Q: The target is a DUF3263 domain-containing protein from Actinomycetota, possibly a single domain of it: MQTKTTAVPALEQVVRWRREQLEGSGFAPALATRVAGNTDYDLHALVELVERGCPPEFAVRILAPVEEKSAA

The starting binder is a nanobody: QVQLQESGGGLVQAGGSLRLSCAASGNTLNIYFMGWYRQAPGKEREFVAGILSSGDTLYADSVKGRFTISRDNAKNTVYLQMNSLKPEDTAVYYCAVVKRRGPYSPRFDIYWGQGTQVTVSS

Computed backbone of the complex, before any changes:
């Protein structure tokens, strides 16, 4: 098992990378930060919609994660 | 997977109206979004309007008050009523469908139509 660093720094690097991709595609910093921190968002689909001309706020609403209800 | 058939485009004078239709067929389960984009010559593609499975609608600022999106779920068809058309609305209009791969899947498939020409003359 490879464990040379804590999982927190690795997660922070992934979230930072996701934020940078979103900002590079045209997301405003606040929106990019919110979306990047929730890995249930499909980053590739978000970027595809925005690159095809979808406003980032609309892309986030279109691709919003489905809230999974607990088993009732 | 999903096939999209667009119709309703054409030539119209400024101030006129057109109604676009897009029918989805094939595997139409879990369609979450249906809508329209457009691309004018020499310009980038832009979002026009769309409707979510919830019934919520989205409109670009440039078309609010003039265009109305609606949906017939039984026919898996989305309609764009375009009123008060202007020469700057001239473009190829593309239907788009966003489909979840399953009812709880975090992954989506995006389907694009072939486009229908709308030309608004002065």

Where do they meet?

A: On a helical surface of the target that includes Leu49, Arg52, Phe58, Ile62 and Leu63, and on the neighbouring loops. Every structure and outcome here is computed, not measured. Numbering runs sequentially along each chain, not by an antibody scheme. Each variant changes the binder and is compared with the reference, the best design so far.

Q: What about Tyr32 to Met with Arg100 to Leu?

A: Tyr32 in CDR1 grazes target Ile62, while Arg100 in CDR3 hydrogen-bonds to the backbone of target Ala64 and touches Val66. Predicted binding is reduced. The pose shifts, and both new side chains settle against Ile62, perhaps a poor trade for the backbone bond.

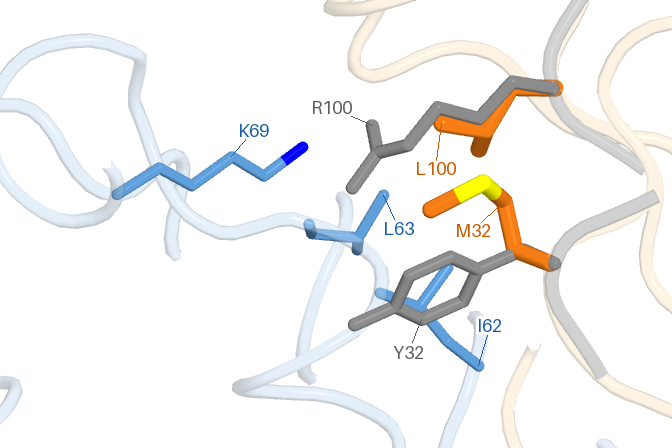
Arg100 to Leu and Tyr32 to Met near target Ile62, Leu63 and Lys69, with the old binder laid onto the new pose, old side chains gray, new ones orange and target residues blue. Only one of the repeated predictions is pictured each time, with dashes for its possible hydrogen bonds; the discussion ignores those that don't recur across predictions.

Q: And Thr57 to Tyr with Ile110 to Leu?

A: Thr57 in CDR2 brushes target Arg61, and Ile110 in CDR3 rests on target Ala45, Glu48 and Leu49. This is a poorer predicted binder. Both positions keep the same partners, so the contacts do not explain why.

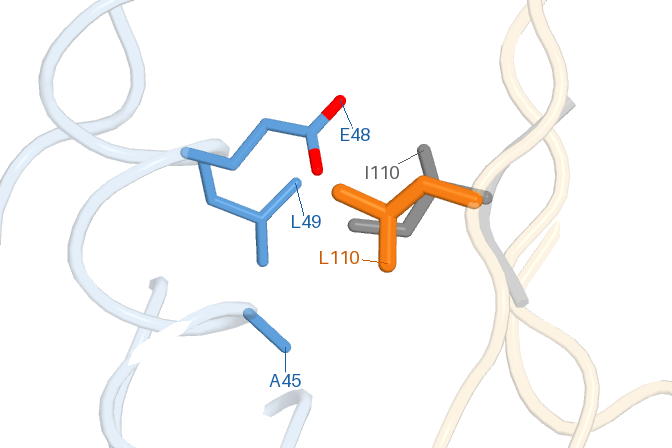
Ile110 to Leu, with target Ala45, Glu48 and Leu49.

Q: What happens with Arg100 to Met and Pro103 to Thr?

A: Arg100 bonds to the target's Ala64 backbone; Pro103, also in CDR3, has no steady contact. The variant is far less likely to bind, by the model. No reliable pose emerges. Methionine cannot replace arginine's hydrogen bond, and removing proline may loosen the loop.

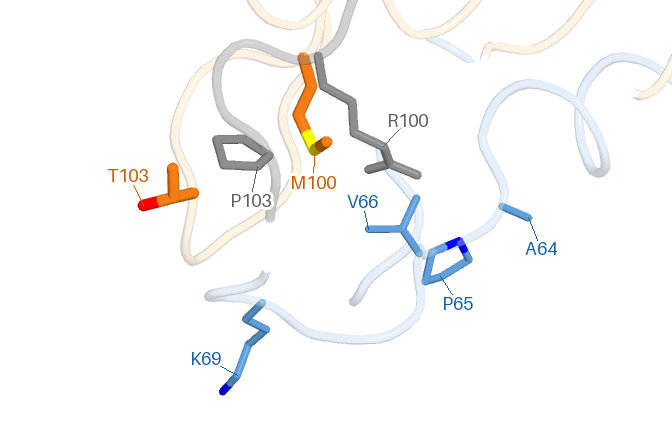
Arg100 to Met and Pro103 to Thr, with target Ala64, Pro65, Val66 and Lys69.

Q: Phe33 to Ile, together with Arg100 to Leu?

A: Phe33 in CDR1 lies against target Ile62, and Arg100 reaches the loop just beyond it. The pair is computed to be strongly unfavorable. The binder cannot be placed with confidence, possibly because two neighbouring holds are disturbed at once.

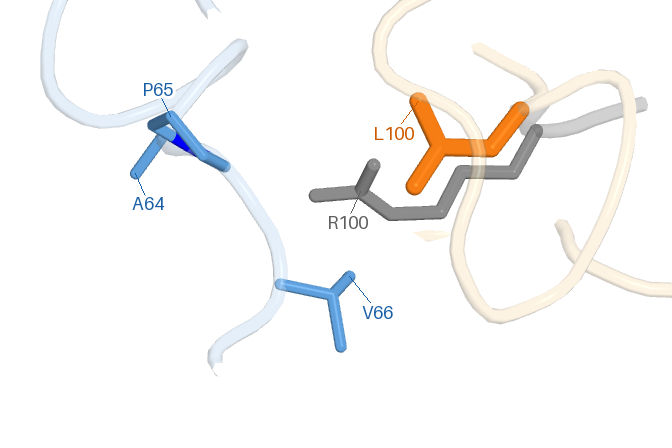
Arg100 to Leu, with the variant laid onto the earlier pose, near target Ala64, Pro65 and Val66.

Q: Suppose Arg100 to Leu comes with Ile110 to Tyr?

A: Arg100 holds the target's Ala64 backbone, and Ile110 sits on its helix at Ala45, Glu48 and Leu49. Predicted binding is greatly reduced. The pose is again uncertain. Tyrosine may be too bulky there, though the arginine's loss could also be responsible.

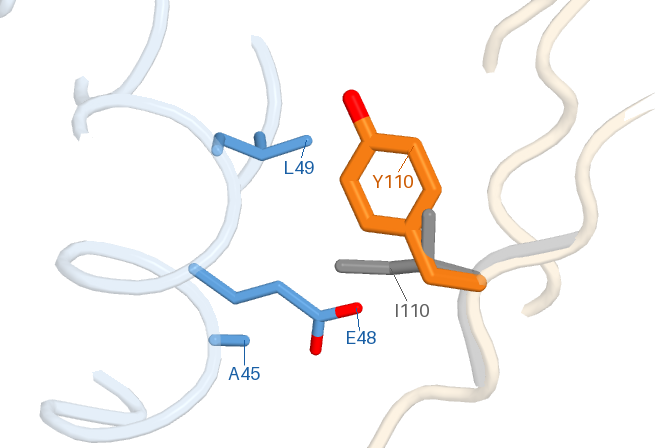
Ile110 to Tyr, with the variant laid onto the earlier pose, near target Ala45, Glu48 and Leu49.

Q: How about Tyr32 to His and Pro103 to Val?

A: Tyr32 only skims target Ile62, and Pro103 has no steady partner. This variant is predicted to bind more tightly and becomes the reference. His32 hydrogen-bonds to the Ile62 backbone and Val103 brushes target Val66, though binder Val98 eases off Ile62. The new bond is a plausible cause, but is not isolated.

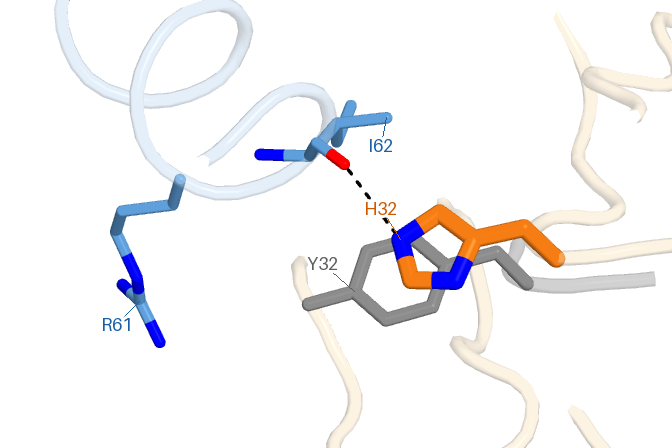
Tyr32 to His, with target Arg61 and Ile62.

Q: What do Val98 to Leu and Arg107 to Val do?

A: Within CDR3, Val98 lightly touches target Leu49, Ile62 and Leu63, and Arg107 leans on target Asp42. The changes are computed to be unfavorable. Leu98 gains contact with Leu49, but Val107 hardly reaches Asp42. Losing a positive charge beside that acid may outweigh the added packing.

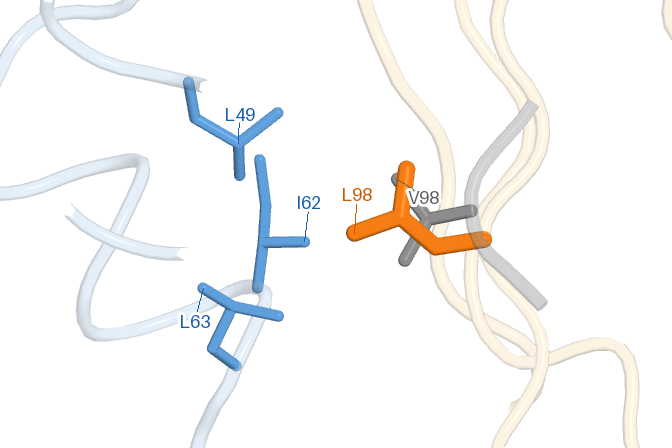
Val98 to Leu, with target Leu49, Ile62 and Leu63.

Q: And Leu29 to Ser with His32 to Arg?

A: Leu29 in CDR1 has no steady contact, while His32 bonds to the target's Ile62 backbone. Predicted binding is improved, and both changes enter the reference. Arg32 bonds to the backbone of Ile62 and Ala64, binder Arg100 bonds to that of target Pro65, and Val98 returns to Ile62. Arginine's reach and hydrogen-bond donors probably suit exposed carbonyls, although Ser29, still without contact, could help indirectly.

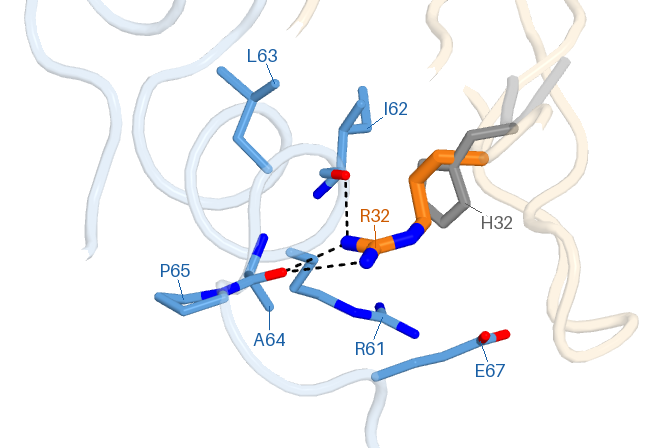
His32 to Arg, with target Arg61 through Pro65 and Glu67.

Q: What about Ser53 to Gly and Ser54 to Arg?

A: Both CDR2 serines hydrogen-bond to target Glu67, Ser54 through backbone. The variant is predicted to bind more weakly. Gly53 loses contact and Arg54 merely grazes Glu67, so a nearby opposite charge apparently does not replace those bonds.

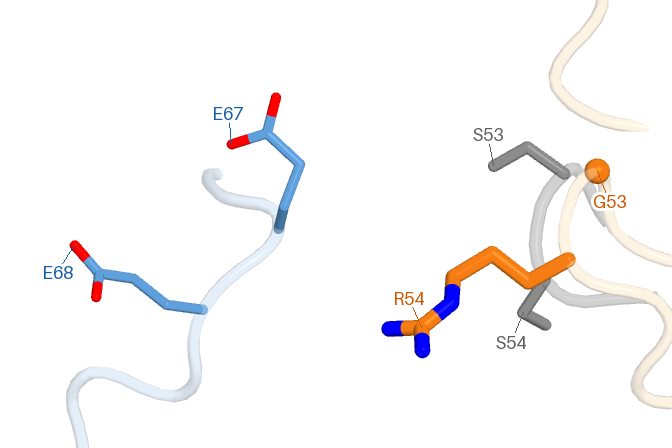
Ser54 to Arg and Ser53 to Gly, with target Glu67 and Glu68.

Q: How do Leu58 to Trp and Val98 to Trp fare?

A: Binder Leu58 in CDR2 nestles against target Phe58, Arg61 and Ile62, and Val98 also touches Ile62. The result is a much poorer predicted binder. Both tryptophans miss Ile62, Trp98 meets target Leu49 instead, and binder Ile110 loses Ala45 and Leu49. The large rings probably keep the surfaces from fitting closely.

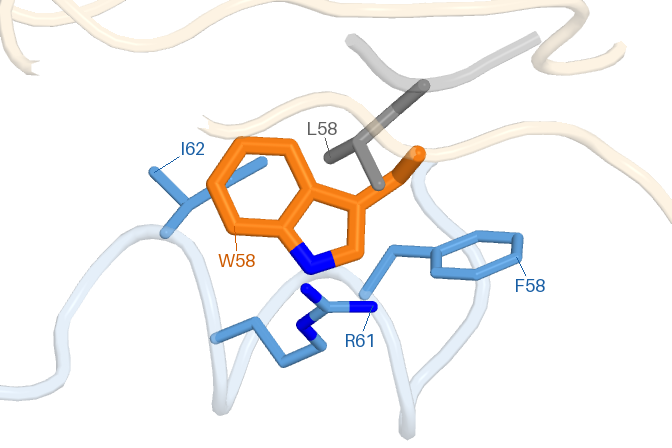
Leu58 to Trp, with target Phe58, Arg61 and Ile62.

Q: Arg32 to Glu, with Leu58 to Tyr?

A: Arg32 bonds to the target's Ile62 and Ala64 backbone, and Leu58 covers the patch around target Phe58. Predicted binding is sharply reduced. Glu32 forms a salt bridge with target Lys69, and Tyr58 hydrogen-bonds to Arg61, but both leave Ile62. Glutamate cannot donate to carbonyls, and the new polar contacts seem not to compensate.

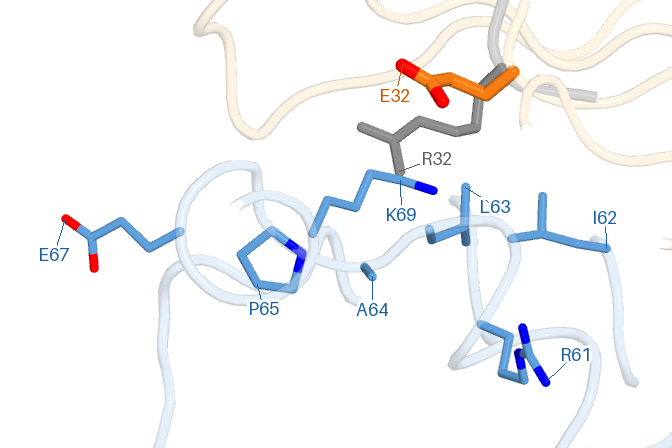
Arg32 to Glu, with target Arg61 through Pro65, Glu67 and Lys69.

Q: What of Ser53 to Tyr and Leu58 to Asn?

A: Ser53 bonds to target Glu67, and Leu58 touches target Phe58, Arg61 and Ile62. By the model, this variant is much less likely to bind. It has no dependable pose. Polar asparagine may suit that largely greasy patch poorly, and tyrosine may crowd CDR2.

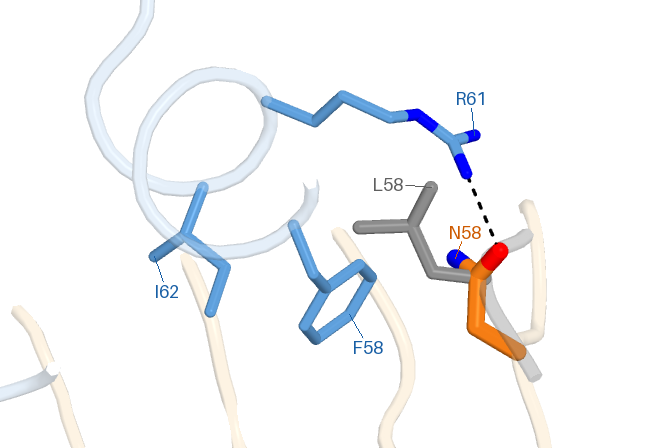
Leu58 to Asn, with target Phe58, Arg61 and Ile62.

Q: And Ser54 to Ala with Phe108 to Gly?

A: Ser54 bonds to target Glu67; Phe108 in CDR3 makes a backbone hydrogen bond with target Asp42 and rests on Leu63. The pair is computed to be unfavorable. Gly108 keeps the Asp42 bond but loses Leu63, and Ala54 loses Glu67. Binder Arg32 and Arg100 also give up bonds to target Ile62 and Pro65, suggesting a wider loosening.

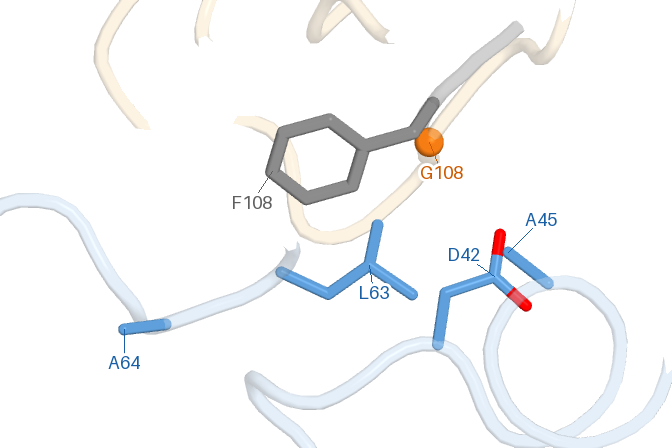
Phe108 to Gly, with target Asp42, Ala45, Leu63 and Ala64.

Q: What happens with Ser53 to Arg and Leu58 to Met?

A: Ser53 bonds to target Glu67, and Leu58 lies on target Phe58, Arg61 and Ile62. Predicted binding is essentially unchanged, so the reference stays. Met58 keeps leucine's partners, as might suit a flexible hydrophobic chain. Arg53 forms a salt bridge with Glu67, perhaps offset by binder Asp56 nearing target Glu68.

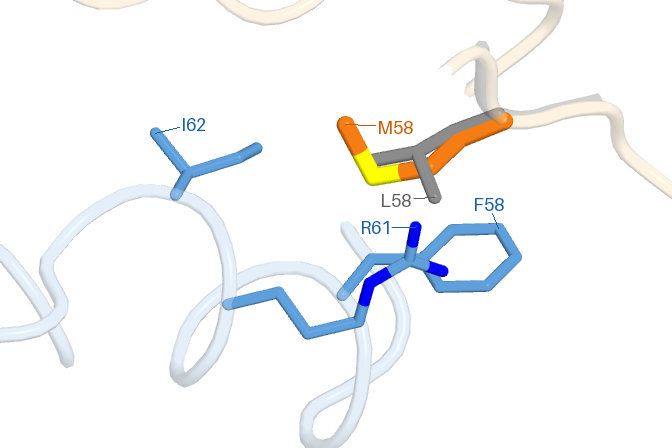
Leu58 to Met, with target Phe58, Arg61 and Ile62.

Q: How about Arg32 to Ile and Ser53 to Lys?

A: Arg32 grips the target backbone at Ile62 and Ala64, and Ser53 bonds to target Glu67. A poorer predicted binder results. Ile32 touches Ile62 without hydrogen bonding, Lys53 finds no steady partner, and binder Arg100 loses its bond to target Pro65. Packing seems an inadequate substitute for these polar contacts.

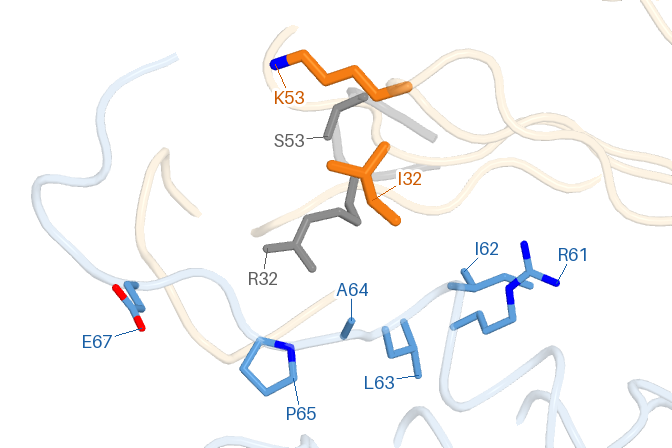
Arg32 to Ile and Ser53 to Lys, with target Arg61 through Pro65 and Glu67.

Q: Leu52 to Pro, alongside Ser54 to Asp?

A: Binder Leu52 in CDR2 presses on target Ile62, and Ser54 bonds to target Glu67. This variant is predicted to bind far more weakly. Neither replacement keeps a steady contact, and binder Arg32 trades target Ala64 for Arg61. Proline may distort CDR2, while aspartate may be repelled by the target's glutamates.

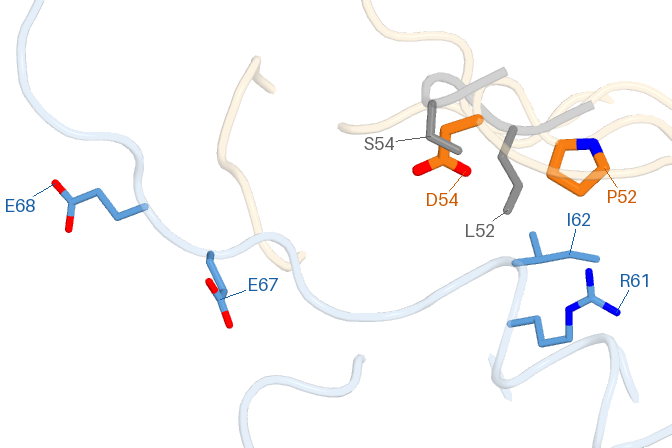
Ser54 to Asp and Leu52 to Pro, with target Arg61, Ile62, Glu67 and Glu68.

Q: What about Arg32 to Tyr and Val103 to Pro, both starting residues?

A: Arg32 bonds to the target's Ile62 and Ala64 backbone, while Val103 now has no steady contact. The reversal is computed to be highly unfavorable. Tyr32 and Pro103 just brush target Val66, and binder Arg100 loses its Pro65 bond. The missing backbone bonds are the likeliest cause, though proline could also reshape CDR3.

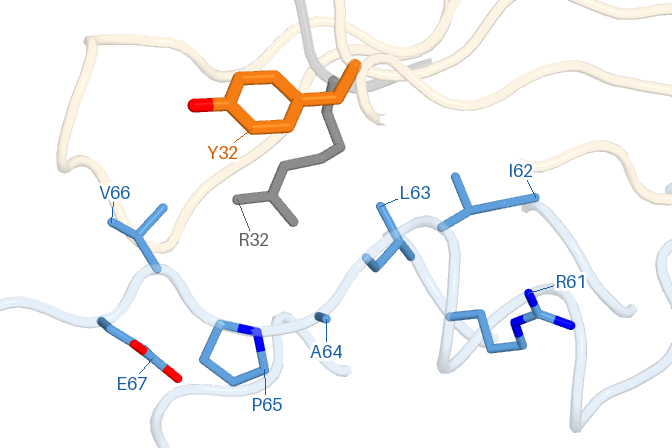
Arg32 to Tyr, with target Arg61 through Glu67.

Q: And Arg100 to Leu with Phe108 to Glu?

A: Arg100 bonds to the target's Pro65 backbone, and Phe108 engages target Asp42 and Leu63. Predicted binding is reduced. Leu100 only skims target Val66. Glu108 keeps both partners but puts a negative charge beside Asp42, so repulsion and the lost arginine bond may each contribute.

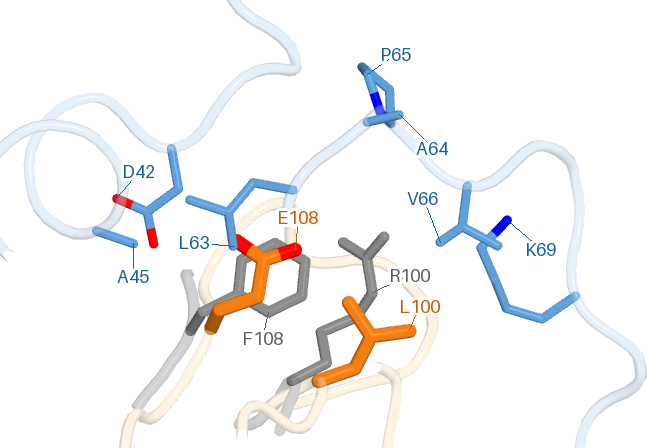
Phe108 to Glu and Arg100 to Leu, with target Asp42, Ala45, Leu63 through Val66 and Lys69.

Q: What do Leu52 to Phe and Asp109 to Asn do?

A: Leu52 touches target Ile62, and Asp109 in CDR3 has no steady contact. This is a better predicted binder and becomes the reference. Phe52 spans target Arg61 and Ile62. In the binder's framework, Trp112 gains a hydrogen bond to target Glu48, while Phe47 loses Cys54. The broader ring may help, as may removing a charge near an acidic surface, although Asn109 makes no steady contact.

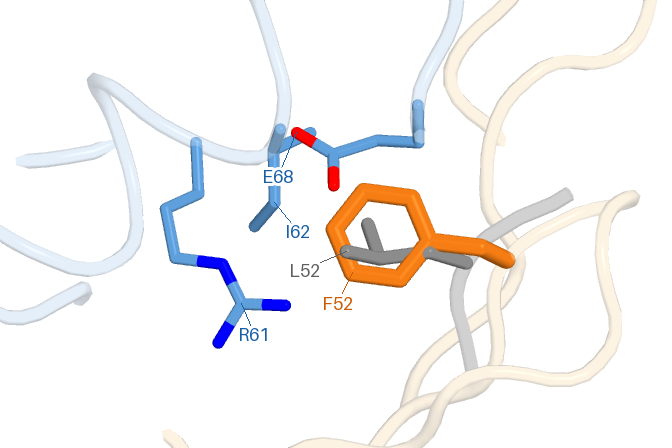
Leu52 to Phe, with target Arg61, Ile62 and Glu68.

Q: Which design is best overall?

A: That one, a far better predicted binder than the start, with a confidently modelled interface. It carries Ser29, Arg32, Phe52, Val103 and Asn109: QVQLQESGGGLVQAGGSLRLSCAASGNTSNIRFMGWYRQAPGKEREFVAGIFSSGDTLYADSVKGRFTISRDNAKNTVYLQMNSLKPEDTAVYYCAVVKRRGVYSPRFNIYWGQGTQVTVSS

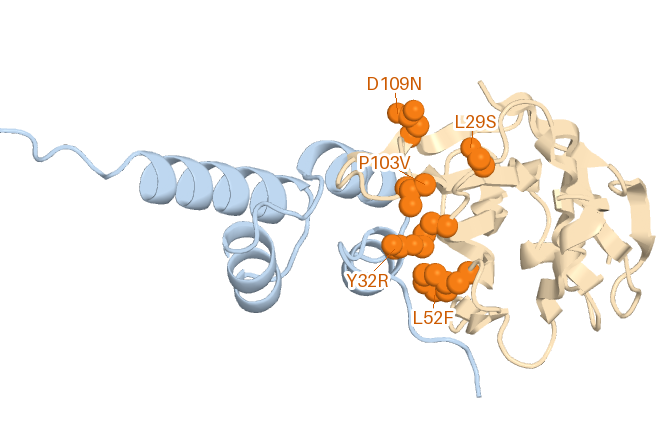
The whole final complex, with the target pale blue, the binder pale orange and side chains that differ from the start as orange spheres.

Q: What does this target want from a binder?

A: The predictions favor hydrophobic cover around target Ile62, supplied by binder Phe33, Phe52, Leu58 and Val98, with methionine apparently tolerated at 58. They also favor arginines at binder positions 32 and 100, donating hydrogen bonds to the target backbone at Ile62, Ala64 and Pro65. Binder Phe108 covers target Leu63, and Ile110 fits against Ala45, Glu48 and Leu49. The binder's framework residues Tyr37, Arg45, Phe47 and Trp112, never varied, hold the region from target Glu48 to Phe58.

Because changes come in pairs, individual effects remain inferences. On the binder, the predictions discourage replacing either arginine with a hydrophobic residue, adding bulky rings at 58, 98 or 110, putting asparagine at 58 or proline at 52, and stripping the ring from 108. They also disfavor acids facing the target's backbone carbonyls, Asp42 or Glu67.